# Substitutions in a minibinder against an Immunity protein 35 domain-containing protein

The surface that the binder covers on its target, an Immunity protein 35 domain-containing protein, takes in a long proline-rich loop, a short stretch of strand, and a second loop leading into a helix.

Target sequence: MSEGSPTPPATPEEALAIVRSHYAEPKLADGSPAPMHVEEFDIGYLVYPEYPDSLDDSGEPQPAPPGGATIIVSKDTGETVTVPNLPTETAIALYRQQRQSRA

Starting binder, 75 residues: SRKERELLRALLKIVVEYLPSFERKGIEEEDIPRSWLIRGGKLYLQAKLGDKEVWVKASSPEELRKGIERIVRLL

A model of the two together, with the target as the first chain:
């Protein structure tokens, strides 16, 4: 089993590989793999699946059904944590607070 | 858009403000999935808290705060 912590990633591709070794591959409603996105920030990589939007009964846009966490991989340790699936800047802010709380 | 950026900044500020409530549920966040969408000057947020669904549709920071406070109340 690959670990999420012993080898810090140096590239977005390495961060994605760590996530794929640790977490089940997210899937779209048709069973195909969900596209995965990686965003680099100063202390980590934010890794998340992209799901298509849908419409509610009134024809208004709504987010994909809740599910699938956003994962952050530490540049320092390669450790992974899950954060709520929220907009990127908000998810990163929660991660920073989490790291400071644990330090 | 400017309105959408304002909503995203408001979301960040409000979520950080209620961070202790989210940290209290930190272990359980994996069981409380959330998803979001921003489009047409509105922010849509859906959370499933156990067997309850909470929906937020906000076109202003005030509407967003009210919605987030409902989610926090259900934690």
């Amino acid at each position: 089993m690959s670990e999420g912590s012993p080898t810090p990633p140096a590239t977005p591709e390495e961060a994605l590989a760590i996530v794929r070794s640790h977490y089940a591959e997210p899937k779209l409603a048709d069973g195909s793999p969900a596209p995965m996105h990686v965003e680099e920030f100063d202390i980590g990589y934010l890794v998340y699946p992209e799901y298509p939007d849908s419409l509610d009964d009134s024809g208004e846009p709504q987010p994909a059904p809740p599910g699938g966490a956003t994962i952050i991989v530490s540049k320092d340790t390669g450790e992974t944590v899950t954060v709520p699936n929220l907009p990127t800047e908000t998810a990163i802010a929660l991660y920073r607070q989490q790291r400071q709380s644990r330090a | 858009s400017r309105k959408e950026r304002e909503l995203l900044r408001a979301l960040l500020k409000i979520v950080v403000e209620y961070l202790p409530s989210f940290e209290r549920k930190g272990i359980e966040e994996e069981d409380i999935p959330r998803s979001w969408l921003i489009r047409g000057g509105k922010l849509y947020l859906q959370a499933k808290l156990g067997d309850k669904e909470v929906w937020v549709k906000a076109s202003s920071p005030e509407e967003l705060r009210k919605g987030i406070e409902r989610i926090v109340r259900l934690l």

All structures and binding effects described here are computed predictions, not experimental measurements. Each mutant is made from the best design so far and compared with it. Substitutions are always in the binder.

## 1. L11M + S21A + P33E

Judged against the starting design, L11M + S21A + P33E confers diminished predicted binding. The binder's first helix gains a flexible methionine and loses a hydroxyl, while its first strand exchanges proline for an acid. Neither design can be placed reliably on the target, so contacts cannot explain the loss.

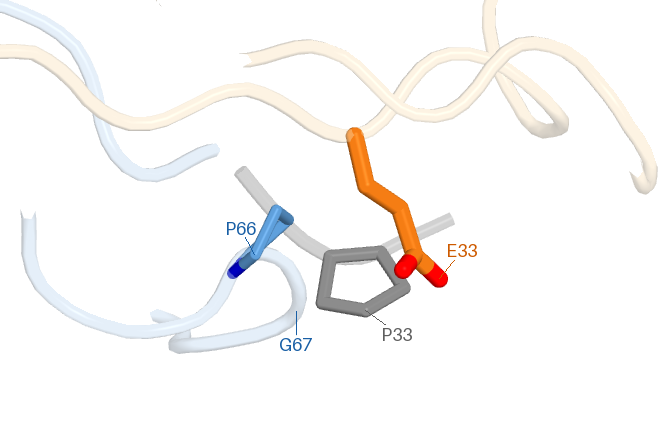
P33E is shown with target P66 and G67, with the old side chain in gray, the new one in orange and target residues in blue. The close-ups each come from a single predicted structure, whose polar contacts are dashed; a bond that most other predictions lack is treated as absent in the text.

## 2. K48F

The K48F mutant shows essentially unchanged binding in the model. An aromatic ring replaces a positive charge on the second strand but finds no consistent partner on the target. The starting design is kept.

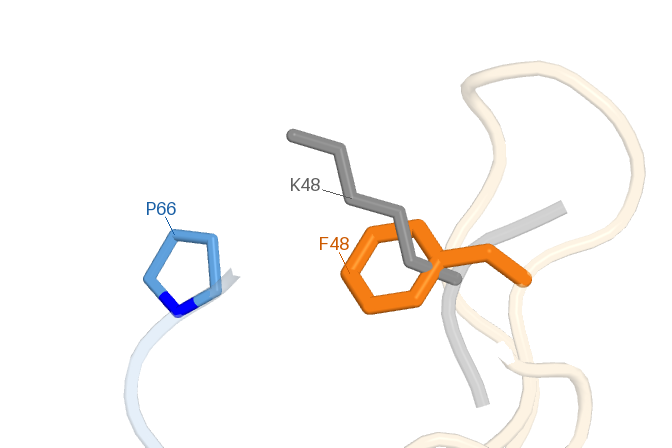
K48F is shown with target P66.

## 3. L11N

Between L11N and the starting design, the predicted advantage goes to the starting design. Asparagine is generally a poorer helix former than leucine and may unsettle the first helix, although there is no dependable model of either complex to support this.

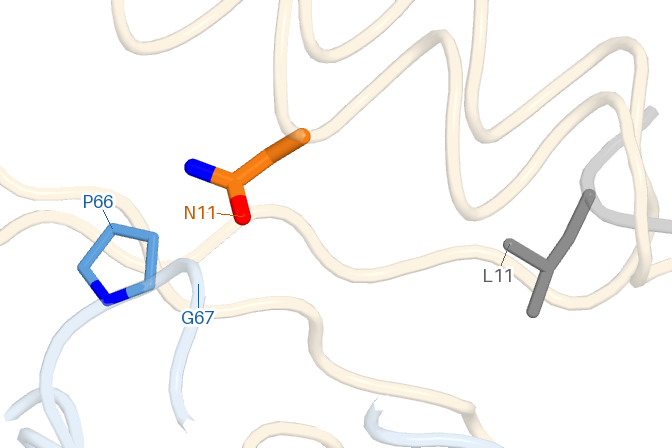
L11N is shown with target P66 and G67, with the old binder overlaid on the new pose.

## 4. Q46E

The Q46E mutant is expected to bind less strongly. Glutamate keeps roughly the shape of glutamine at this second-strand position, which suggests that the added negative charge is unwelcome. Its neighbors on the target are uncertain.

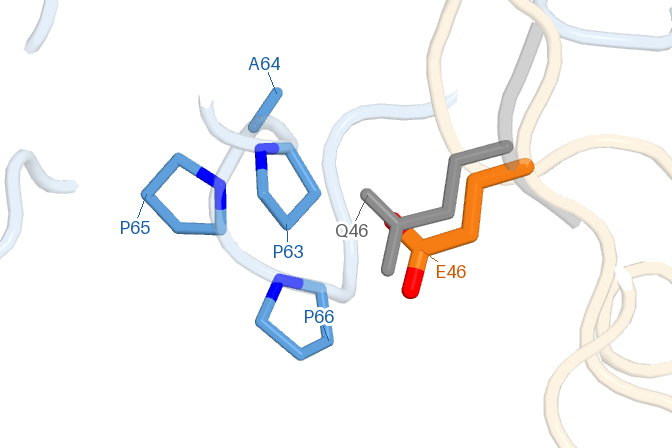
Q46E is shown with target P63, A64, P65 and P66.

## 5. L8F

Judged against the starting design, L8F confers diminished binding in the model. This first-helix position stays hydrophobic, so the ring's bulk or shape may be responsible, but no contacts can be assigned with confidence.

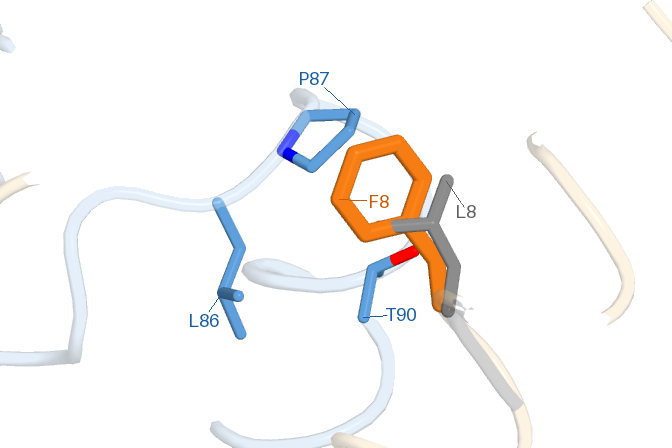
L8F is shown with target L86, P87 and T90, with the old binder overlaid on the new pose.

## 6. L12F

The L12F mutant shows poorer predicted binding. The same enlargement now falls one helical turn farther along. Crowding is a plausible cause, though the binder's placement remains unresolved.

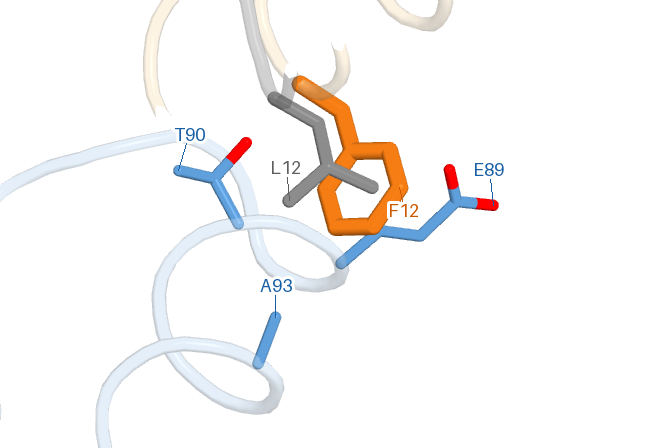
L12F is shown with target E89, T90 and A93.

## 7. R39F

Between R39F and the starting design, the computed advantage lies with the starting design. A flexible, positively charged side chain on the first strand becomes a neutral ring. Neither complex is defined well enough to show what is lost.

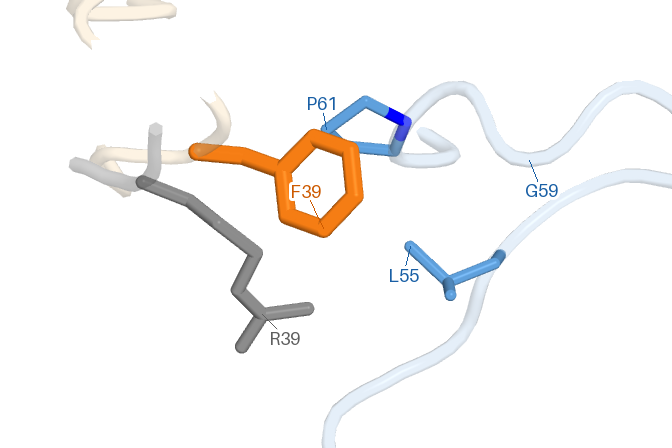
R39F is shown with target L55, G59 and P61, with the old binder overlaid on the new pose.

## 8. R39I

The R39I mutant is predicted to bind less strongly. Contacts again offer no guidance, but an aromatic and a branched hydrophobic residue have both fared worse than arginine, suggesting a preference for charge or polarity here.

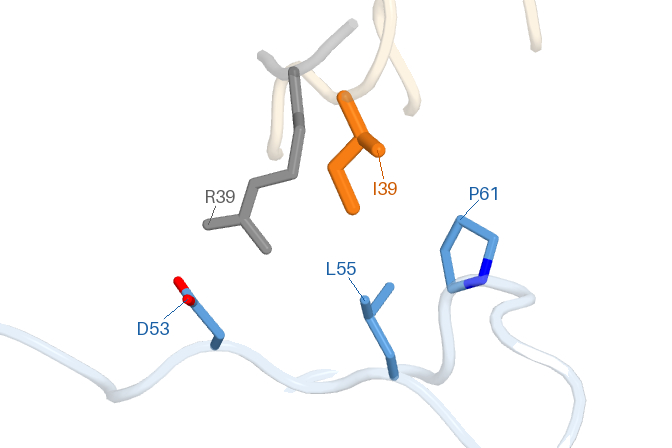
R39I is shown with target D53, L55 and P61.

## 9. E23Y + S35M + K57N

Judged against the starting design, E23Y + S35M + K57N confers diminished predicted binding. Charges disappear from the first helix and third strand, and a small polar residue on the first strand becomes long and nonpolar. With the docking uncertain, none can be singled out. The starting design remains the best design so far.

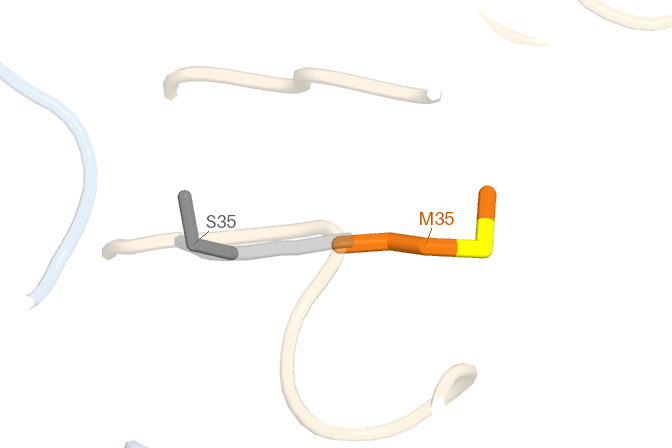
S35M is shown with the old binder overlaid on the new pose and no target residue near enough to draw.

## 10. L19R

The L19R mutant shows better predicted binding. The binder now takes a definite position, in which R19 on its first helix lightly brushes L94 and Q97 on the target's helix. Arginine may suit this partly polar spot better than leucine, though such faint contact hardly explains the gain. L19R is carried forward.

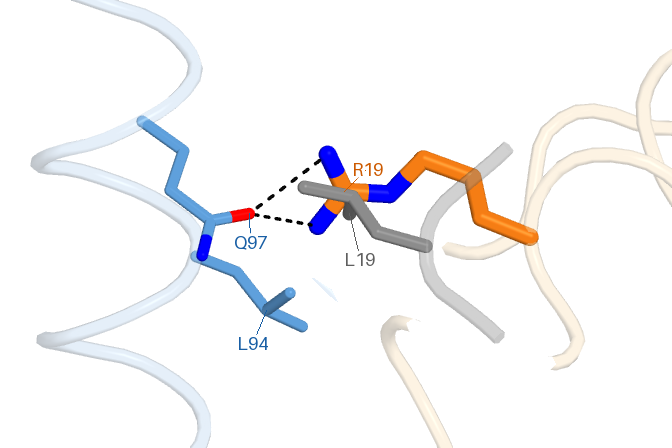
L19R is shown with target L94 and Q97.

## 11. P33K + L37V + Q46V

Between P33K + L37V + Q46V and the best design so far, a large predicted advantage goes to the latter. Before substitution, all three strand residues rest on the target's proline-rich loop: binder P33 and Q46 against P66, and binder L37 against P61, Q62 and P63. The mutant has no reliable placement. Adding a charge or shortening side chains may spoil the fit against the proline rings, but the effects are not separated.

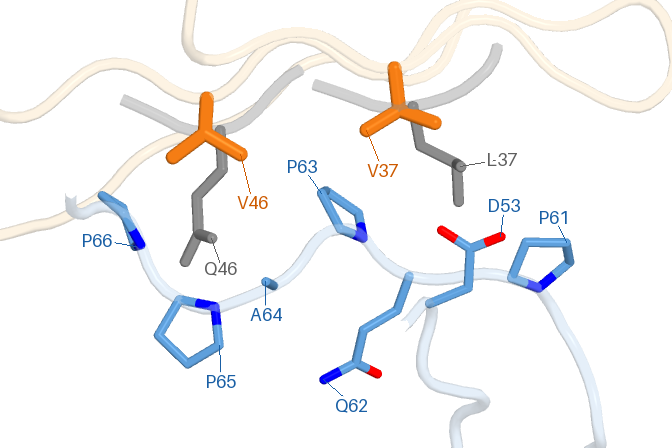
L37V and Q46V are shown with target D53 and P61 through P66, with the mutant overlaid on the earlier design's pose.

## 12. E30H + R34E + L45I

The E30H + R34E + L45I mutant is expected to bind far less strongly. In the best design so far, binder loop residue E30 lies against target T82, V83 and P84. Binder R34 meets target N85 and L86, with a backbone hydrogen bond to N85, while binder L45 only grazes target P87. After substitution, the complex is no longer well defined. The changes at 30 and 34 are the likelier causes, given their closer contact, but neither is tested alone.

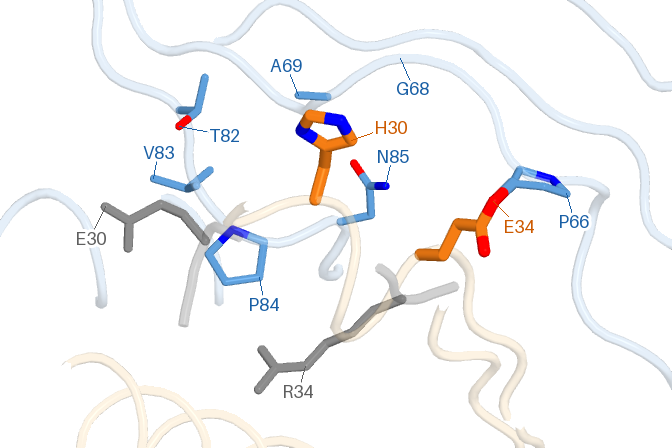
R34E and E30H are shown with target residues including T82, V83, P84 and N85.

## 13. Q46V

Judged against the best design so far, Q46V confers improved predicted binding. Valine rests on target P66, as glutamine does, and new packing appears between binder Y44 and target E60 and between binder E53 and target P66. A nonpolar, β-branched residue plausibly suits both the strand and the proline ring, consistent with glutamate's poor showing here.

Q46V is carried forward. The loss in mutant 11 therefore seems to arise from P33K, L37V or the combination: a helpful substitution can be hidden by those that accompany it.

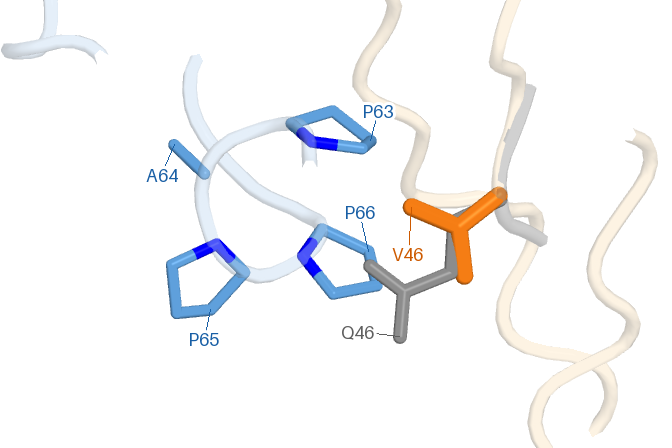
Q46V is shown with target P63, A64, P65 and P66.

## 14. R34F

The R34F mutant shows about the same predicted binding. Phenylalanine keeps the contacts with target N85 and L86, including the backbone hydrogen bond to N85, and adds packing on P84, but the main-chain bond with target G67 disappears. Elsewhere, binder R19 gains a hydrogen bond to the backbone of target L94, while binder W36 loses its bond to target N85. Gains and losses may cancel, and the mutant is set aside.

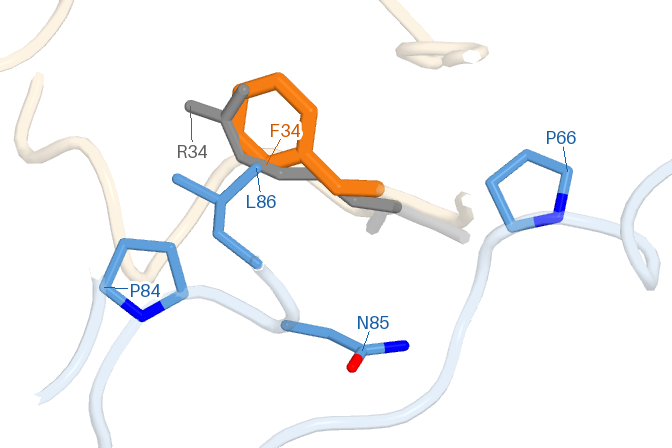
R34F is shown with target P66, P84, N85 and L86.

## 15. R39K

Between R39K and the best design so far, predicted binding is roughly a tie. Lysine preserves the packing on target P61 but lacks arginine's salt bridge with target D53. Together with R39F and R39I, made in an earlier background, this suggests that a flexible, positive side chain matters more than that particular bridge. R39 stays.

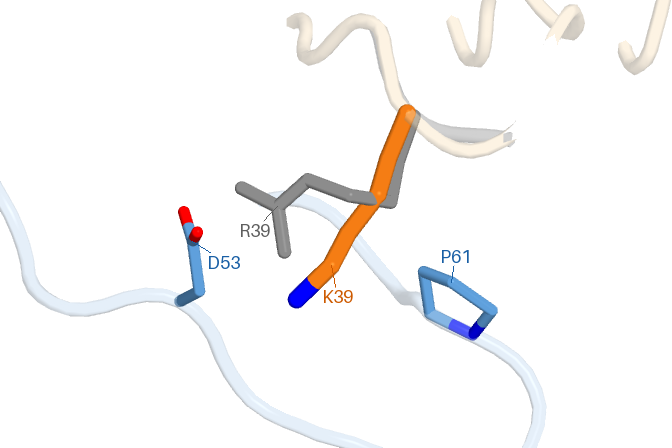
R39K is shown with target D53 and P61.

## 16. L12A + E29V + R34F

The L12A + E29V + R34F mutant is predicted to bind more strongly. Binder A12 keeps leucine's contacts with target E89 and T90, gives up A93, and adds a backbone hydrogen bond to T90. In the binder's loop, E29 only skims target P84, whereas V29 settles against target L94. Binder F34 lies on target P84 and L86 and retains the backbone bonds to G67 and N85.

Other contacts shift too. Binder V16 reaches target A93, and binder R19 hydrogen-bonds to the backbone of target L94. Binder E30 trades packing on target T82 and V83 for a hydrogen bond to Q98, while binder V15 leaves target L86.

A smaller residue at 12 may let the helices fit more closely, and valine is a natural partner for leucine. R34F alone is neutral, which points toward its companions or their combination without isolating a cause. All three are carried forward.

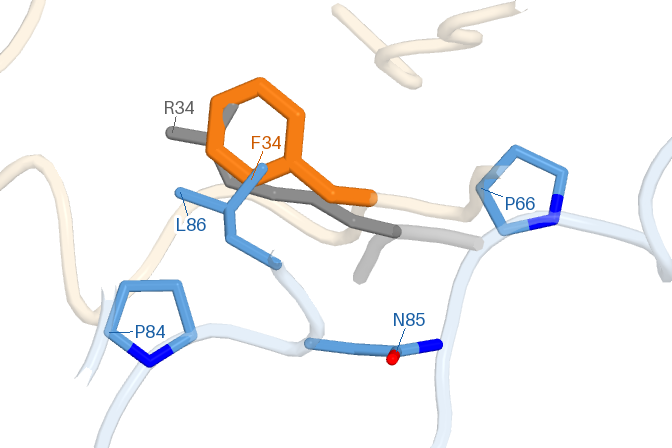
R34F is shown with target P66, P84, N85 and L86.

## 17. V15M + P33F

Judged against the best design so far, V15M + P33F confers improved binding in the model. Binder M15 keeps valine's contacts with target T90 and L94 and extends to L86. Binder F33 covers target G67 as well as P66. Elsewhere, binder S35 gains packing on target P66, and binder K57 forms a salt bridge with target E60. The hydrogen bonds from binder E30 to target Q98 and binder F34 to target G67 are lost, as is the packing of binder W36 on target N85.

Methionine's reach and phenylalanine's flat ring plausibly bury more nonpolar surface, but their shares of the gain are unknown. Both are carried forward.

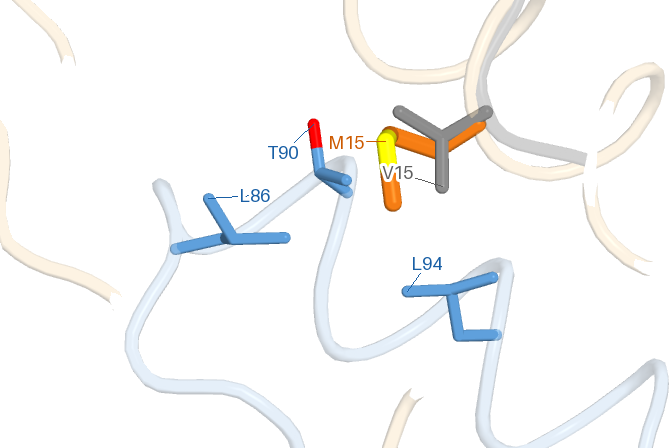
V15M is shown with target L86, T90 and L94.

## 18. L11S

The L11S mutant shows essentially unchanged predicted binding. Leucine's packing against target P87 and T90 gives way to a hydrogen bond with T90. Binder W36 also regains contact with target N85 and bonds to the backbone of target L86, which may help compensate. Polarity alone is thus an unlikely explanation for the L11N result, although the backgrounds differ. L11 stays.

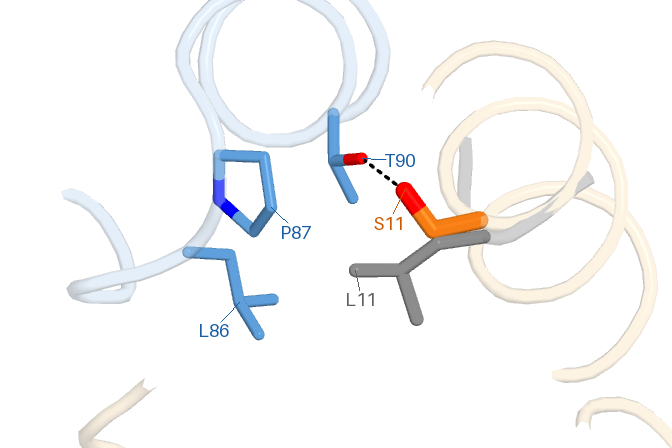
L11S is shown with target L86, P87 and T90.

## 19. A12V + Y44M + L45F

Between A12V + Y44M + L45F and the best design so far, computed binding is about even. Binder V12 reproduces alanine's contacts with target E89 and T90. On the second strand, M44 keeps target P63 but loses tyrosine's packing on E60 and P61 and its hydrogen bond to E60. The salt bridge from binder K57 to target E60 also goes. Binder F45, like leucine, scarcely reaches the target. The contacts do not explain why these losses cost so little, and the substitutions are not kept.

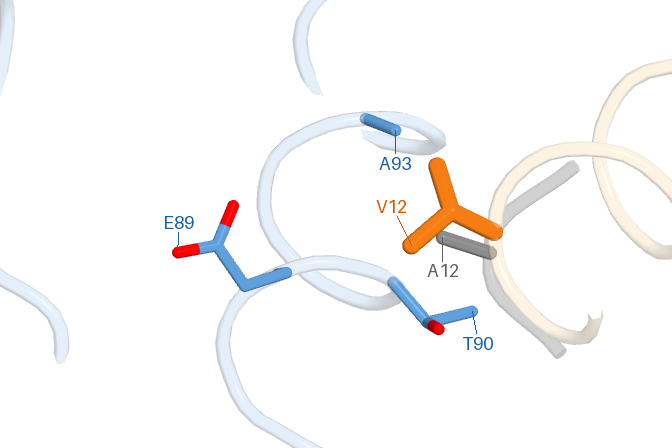
A12V is shown with target E89, T90 and A93.

## The best design and the target's preferences

The best design overall is mutant 17, which carries L12A + V15M + L19R + E29V + P33F + R34F + Q46V. It has a confidently modelled interface and is predicted to bind far better than the starting design.

Final sequence: SRKERELLRALAKIMVEYRPSFERKGIEVEDIFFSWLIRGGKLYLVAKLGDKEVWVKASSPEELRKGIERIVRLL

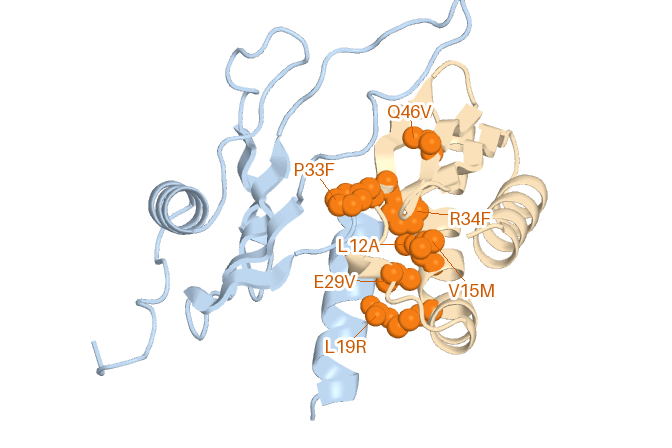
The whole final complex is shown with the target in pale blue, the binder in pale orange and side chains that differ from the start as orange spheres.

Against the target's helix and the loop before it, the predictions favor a largely nonpolar face: leucine at binder position 8, alanine or valine at 12, methionine at 15, valines at 16 and 29, and tryptophan at 36. Position 11 accepts leucine or serine, and 34 accepts arginine or phenylalanine, both of which keep the backbone bond to target N85. Arginines flank this face, with binder R9 pairing with target E89 and binder R19 hydrogen-bonding to target Q97 and the L94 backbone.

Against the proline-rich loop, the predictions favor strand residues that cover the rings, notably binder F33, L37, V46 and W55, with S35 bonding to the backbone of target A64. Position 39, near target D53, prefers a positive side chain. The bonds from binder Y44 and K57 to target E60 appear more dispensable.

The choices at 12, 15, 29 and 33 rest on combined substitutions and are individually less certain. The predictions argue against phenylalanine at 8 or 12, asparagine at 11, hydrophobic replacements at 39 and an acid at 46, and most strongly against the combinations that bring in K33 with V37, or H30 with E34.